Side-chain recognition between a minibinder and a CdiI immunity protein

A protein surface that mixes exposed hydrophobic side chains with carboxylates and loop backbone poses a double problem. A binder must cover the nonpolar groups, yet it must also replace the hydrogen bonds to water that any polar group loses on burial. The site considered here was such a surface, on a CdiI immunity protein domain-containing protein from Pseudomonadota.

The target sequence, possibly one domain of the protein, was: MMVPNTPLVFKRMCQNFGPDLGEFVSSWEDLSLLALHNLEISEARSLAPFIEDLLSGRYSDEDLKEFWWTMPVTTVFDSGNEVRRLLQQIREALTQPPYAEKR

The starting design was a helical minibinder of 91 residues: SEEEKRYEEKKQELVSMEKIIEELAGKDAEAIKKLKMYFFLATIAVDFLKLVLEVMDEDDEAFKKAIKFGEEIYDRYAKKFLDVVEEVLNN

Here is the predicted structure of the unmutated complex.
Amino acid sequence: MMVPNTPLVFKRMCQNFGPDLGEFVSSWEDLSLLALHNLEISEARSLAPFIEDLLSGRYSDEDLKEFWWTMPVTTVFDSGNEVRRLLQQIREALTQPPYAEKR
Amino acid sequence: SEEEKRYEEKKQELVSMEKIIEELAGKDAEAIKKLKMYFFLATIAVDFLKLVLEVMDEDDEAFKKAIKFGEEIYDRYAKKFLDVVEEVLNN
């Protein structure tokens, strides 16, 4: 597995994922708001290129699972498919208002 | 605007939720954990609504979509909060 050069903002986003969220959060969309809730809008927007790279097709599910385990997270995923699904949801949020760039 | 009024109402509802948690403190540890988590998730929705109100033009069609999205999330977790309160009070 290739180790990406991970932005500090991405690591801060990862810290939002606590151990009990699955009991309380109702949807993947809600998880995307949780991921971004404490970031300045410019910080959230800065994540887009890195997330696009992770979702570029260069990384297998196993690669993404291993990568996720290197992040400061307390949420454990059983498969890289779940990591990919989460990243896809965050990407979707970043392409929608208010996060989408207005230009 | 209507959206700003509903946002302010939700902020007041959050104040009420916080007081309810304080009043029920020490009664049922599992219930308090749930109340605190649903309150937190409701506050995230309110923070999102604040961002939409601050950065988007109210004349943009996407504005209403973003407001609706945030309000639906708030309502979901506010309802879950109230359901837990009802359970505690019926015990």

All structures and binding outcomes here were computed by a predictive model, and none was measured experimentally. In each trial a script made changes to the best design so far, called the template.

Trial 1 combined E4R in binder helix 1 with L51K in helix 2, and the pair was predicted to be advantageous. Position 4 made no lasting contact with the target in either form. The leucine at 51 had rested against target P98 and Y99. Lysine kept that packing, extended it to target I41, and formed hydrogen bonds to Y99 and the backbone of L36, H37 and L39. Lysine can serve both purposes because a hydrocarbon stem carries its ammonium group. This made L51K the likelier cause of the gain, although it was not tested alone. Both changes entered the template.

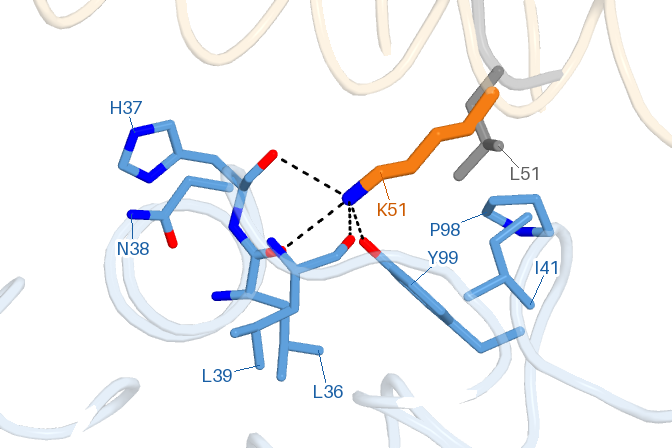
L51K beside target L36, H37, L39, I41, P98 and Y99, with the old side chain in gray, the new one in orange and the target residues in blue. The close-ups each come from a single predicted structure, whose polar contacts are dashed; the text goes by what most predictions agree on, which may be fewer bonds.

In trial 2, D47L and F48Y, both in helix 2, were predicted to be tolerated. Leucine at 47 only grazed target H37, as aspartate had, and tyrosine at 48 lay against target L33 and P98, as phenylalanine had. The aromatic ring apparently did the same work with or without a hydroxyl. The template was kept.

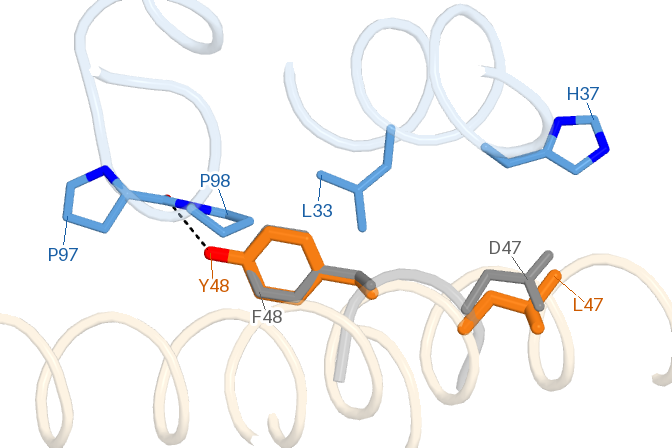
F48Y and D47L with target L33, H37, P97 and P98.

Trial 3 introduced Y38L and L41R in helix 2, leaving the design about as likely to bind, by the model. Position 38 lost its contact with target F24, while arginine at 41 stayed against F24 and exchanged target V25 for L34. The long aliphatic portion of arginine may have stood in for leucine. Neither change was retained.

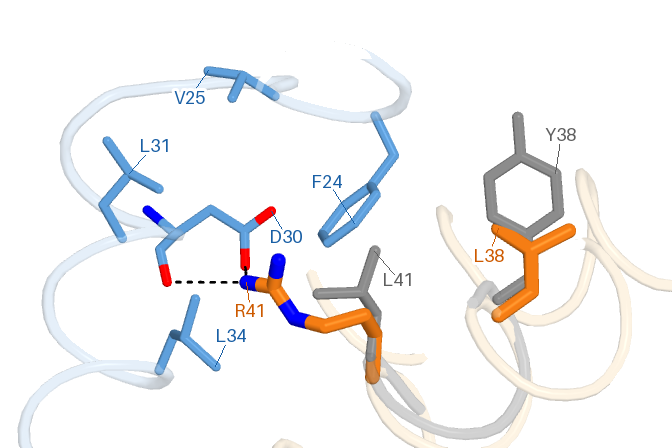
L41R and Y38L with target F24, V25, D30 and L34.

Trial 4 paired K51V with Y77S in helix 3, and the predicted effect was strongly negative. Valine, short and nonpolar, touched only target P98 and made none of the lysine's hydrogen bonds. The tyrosine at 77 had leaned on target D30 and hydrogen-bonded to it and to the backbone of S26, whereas serine found no stable partner. Since separate polar attachments disappeared together, the loss could not be assigned to either. The template stood.

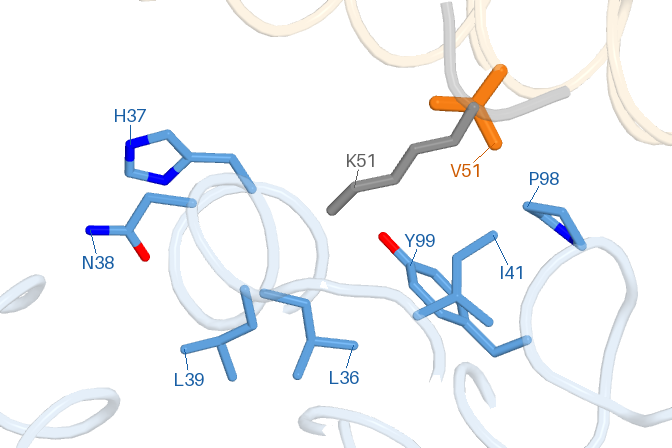
K51V with target L36, H37, L39, I41, P98 and Y99.

In trial 5, K51L together with F69K in helix 3 performed on a par with the template in silico. Leucine preserved the packing against target I41, P98 and Y99 but gave up the hydrogen bonds. At 69, phenylalanine had covered target E29 and L33; lysine left L33 and formed a salt bridge with E29. That ion pair, and a new hydrogen bond from binder D47 to target H37, may have offset the loss at 51. The changes were not carried forward.

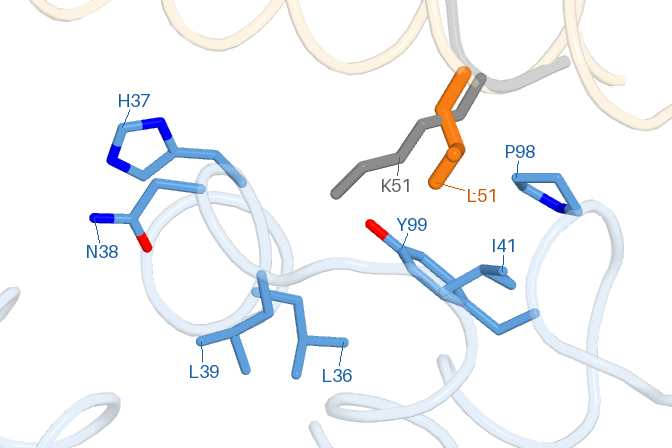
K51L with target L36, H37, L39, I41, P98 and Y99.

Trial 6 made the single change I44V in helix 2, and the variant outperformed the template in silico. Valine met the same target residues as isoleucine, namely L33, L34 and H37, and nearby binder D47 gained a hydrogen bond to H37. Both side chains are beta-branched and hydrophobic, but valine is one carbon smaller, which perhaps let the binder helix settle more comfortably against the target helix. This design became the template.

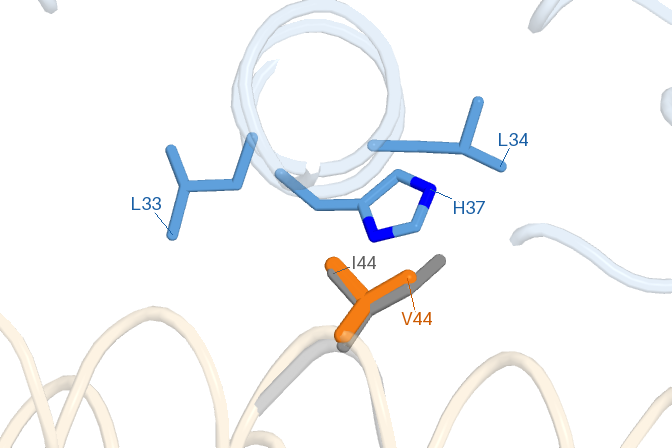
I44V with target L33, L34 and H37.

For K34E in helix 2 and A62T in helix 3, the changes of trial 7, the predicted effect was neutral. Glutamate lay against target F24 just as lysine had, and position 62 remained at the fringe of target P97. Tolerance of a charge reversal suggested that the contact with F24 relied on the methylene groups common to both side chains. The template was unchanged.

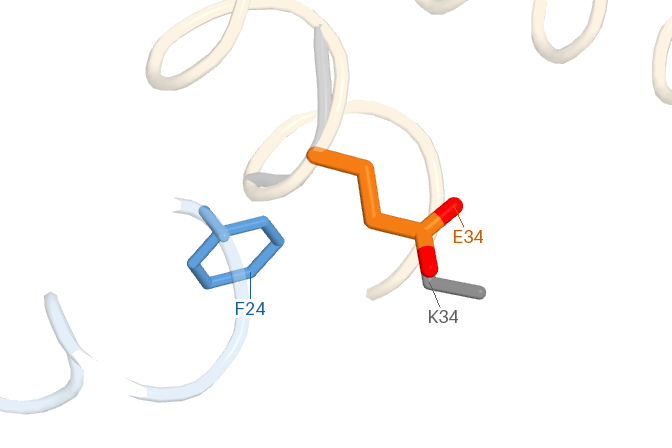
K34E with target F24.

Trial 8 brought L41F and Y77L, a combination predicted to be severely damaging. Phenylalanine at 41 widened the hydrophobic contact from target F24 and V25 to include L21 and L34. Leucine at 77, however, lost the tyrosine's hydrogen bonds to target S26 and D30 and merely brushed F24. The added packing seemingly could not pay for the lost polar contacts, although the larger ring at 41 may itself have been a poor fit. Both changes were discarded.

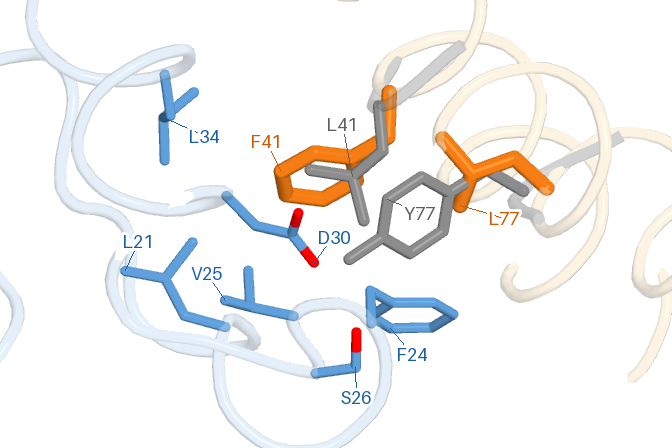
L41F and Y77L with target L21, F24, V25, S26, D30 and L34.

Trial 9 tested I73H in helix 3, which was predicted to be tolerated. Isoleucine had scarcely reached target D30 and L33, and histidine made fuller contact with both. The closer approach brought no computed benefit, possibly because partly burying a polar ring has a cost of its own. Isoleucine stayed in the template.

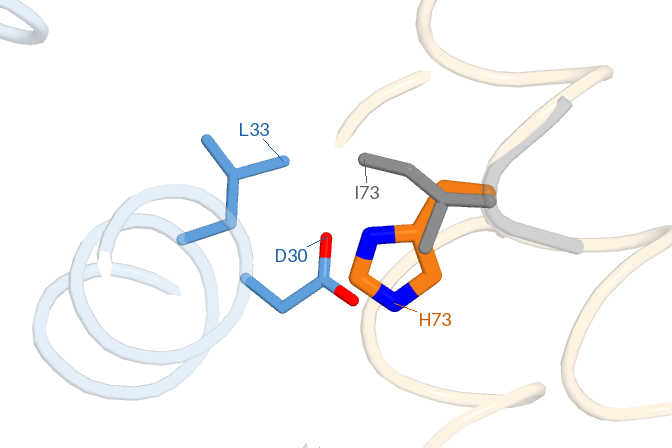
I73H with target D30 and L33.

In trial 10, D47S in helix 2 and E61P in helix 3 made no appreciable difference to predicted binding. Aspartate had touched target H37 and hydrogen-bonded to it, while the shorter serine only skimmed it. Position 61 had no persistent target contact before or after. The bond to H37 therefore appeared dispensable, and the template remained as it was.

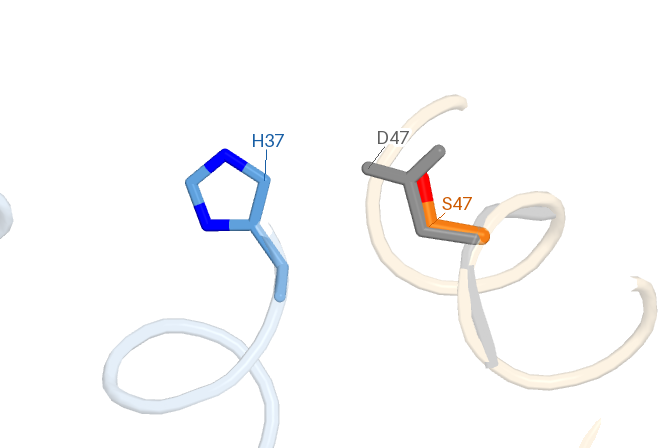
D47S with target H37.

Trial 11 combined Y38F with Y77R and gave a design less likely to bind, by the model. Phenylalanine at 38 kept the contact with target F24. Arginine at 77 formed a salt bridge with target D30, replacing the tyrosine's packing there and its hydrogen bonds to S26 and D30. Given the conservative change at 38, position 77 was the more plausible source of the decline, and complementary charge seemed an inadequate substitute for a ring bearing a hydroxyl. The variant was set aside.

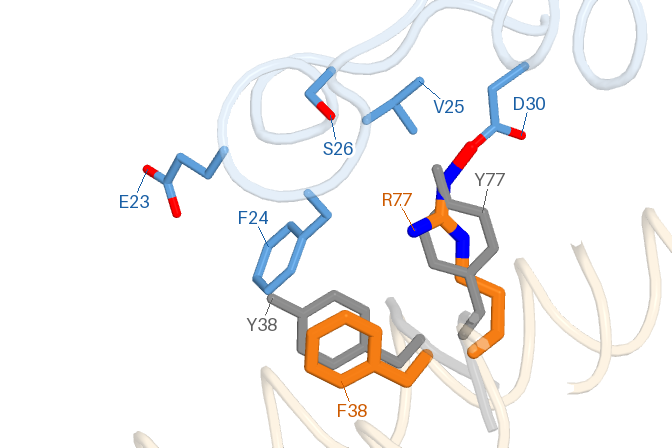
Y77R and Y38F with target F24, V25, S26 and D30.

Trial 12, with V55Y in helix 2 and R76H in helix 3, roughly matched the template in silico. Tyrosine at 55 kept the valine's contact with target I41 but left P98, which binder M56 took up. Histidine at 76 exchanged the salt bridge with target D30 for packing and a hydrogen bond at S26, while binder Y77 lost a hydrogen bond to that serine. These exchanges apparently balanced, and neither change was adopted.

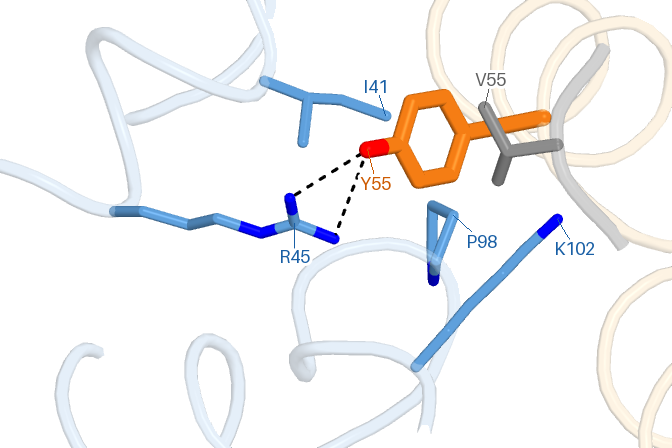
V55Y with target I41, R45, P98 and K102.

In trial 13, M56G in the loop between helices 2 and 3 had a negligible predicted effect. The methionine's contact with target P97 vanished with the side chain, but binder A62 came to rest against the same proline, which may have compensated. The template retained methionine.

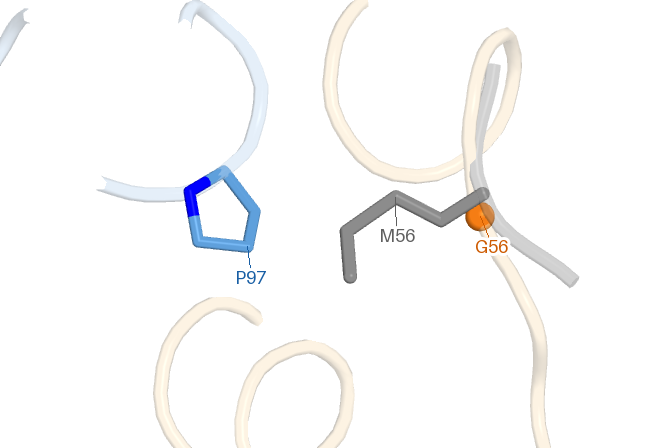
M56G with target P97.

Trial 14 joined D47S with I73A, and the predicted effect was positive. Serine again gave up the hydrogen bond to target H37, and alanine, like isoleucine, made only glancing contact with target D30 and L33. Elsewhere binder A62 replaced M56 against target P97, and some packing at target F24 and I41 was lost. These contacts did not explain the improvement. The neutral result with D47S in trial 10 hinted at a role for I73A, but neither change was made alone. Both passed into the template.

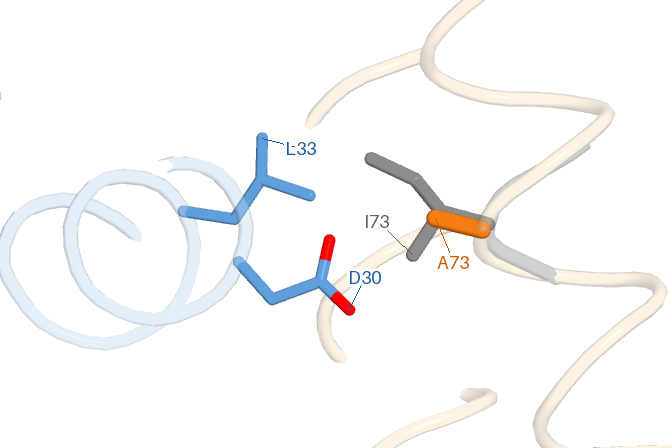
I73A with target D30 and L33.

In trial 15, a design carrying K33Y and K51M, both in helix 2, underperformed in silico. Tyrosine at 33 replaced a salt bridge to target D20 with a hydrogen bond and added contact with F24. Methionine at 51 lay against target I41, P98 and Y99 as lysine had, but its thioether could not donate hydrogen bonds. Either loss of a charged group might have been responsible, and the template kept both lysines.

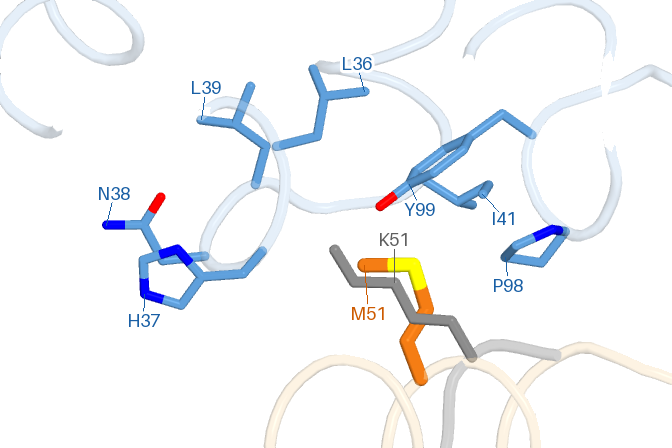
K51M with target L36, H37, L39, I41, P98 and Y99.

Trial 16 made the single change K51R, and the design was far less likely to bind, by the model. Arginine kept the hydrogen bond to the backbone of target L39 and the packing against I41 and P98, and it gained a salt bridge with E40. It lost the bonds to the backbone of L36 and H37, along with its contacts to Y99. Since charge was conserved, shape was the probable cause: the broad, flat guanidinium group seemed ill suited to a site that accommodated a compact ammonium group. The change was rejected.

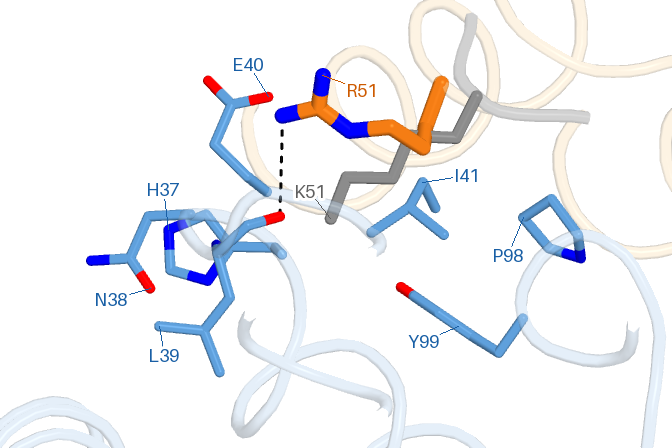
K51R with target H37, L39, E40, I41, P98 and Y99.

The best design was thus that of trial 14, which carried E4R, I44V, D47S, L51K and I73A. It far outperformed the starting design in silico, and its interface was predicted with confidence.

Its sequence was: SEERKRYEEKKQELVSMEKIIEELAGKDAEAIKKLKMYFFLATVAVSFLKKVLEVMDEDDEAFKKAIKFGEEAYDRYAKKFLDVVEEVLNN

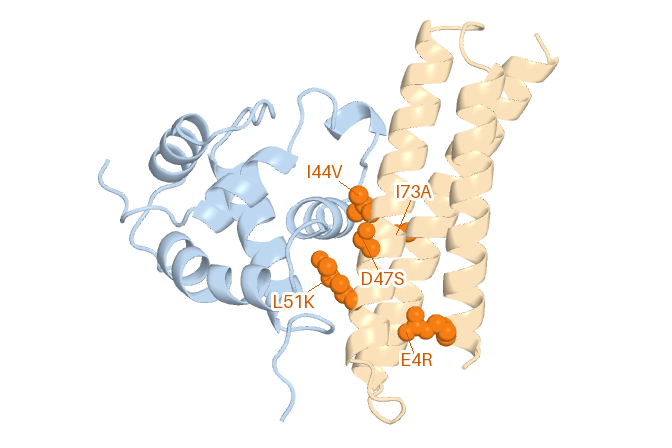
The whole final complex, with the target in pale blue, the binder in pale orange and the side chains that differ from the start as orange spheres.

Taken together, the predictions favored a hydrophobic face on binder helix 2, supported by well-fitted polar groups. Binder M37, Y38 and L41 covered target F24; binder F40, V44 and F48 lay along the target helix bearing L33, L34 and H37; and binder F48, V52 and V55 met target P98. Within this face, valine was preferred to isoleucine at 44. The favored polar residues were lysine at 51, with its stem against nonpolar groups and its tip bonded to the target backbone, and tyrosine at 77, packed against and hydrogen-bonded to target D30. Binder K33 and R76 added salt bridges to target D20 and D30, although the latter appeared replaceable. Small side chains served well at 47 and 73 in combination, and positions 34, 38, 56 and 62 accepted quite different ones.

The predictions argued most directly against arginine at 51. Nonpolar residues there were a risk, with only leucine, accompanied by F69K, holding level, and every design that replaced binder Y77 fared worse, though always with a second change present. Additional packing or a new salt bridge did not reliably improve modelled binding, and the designs that fared best preserved the hydrogen bonds of binder K51 and Y77.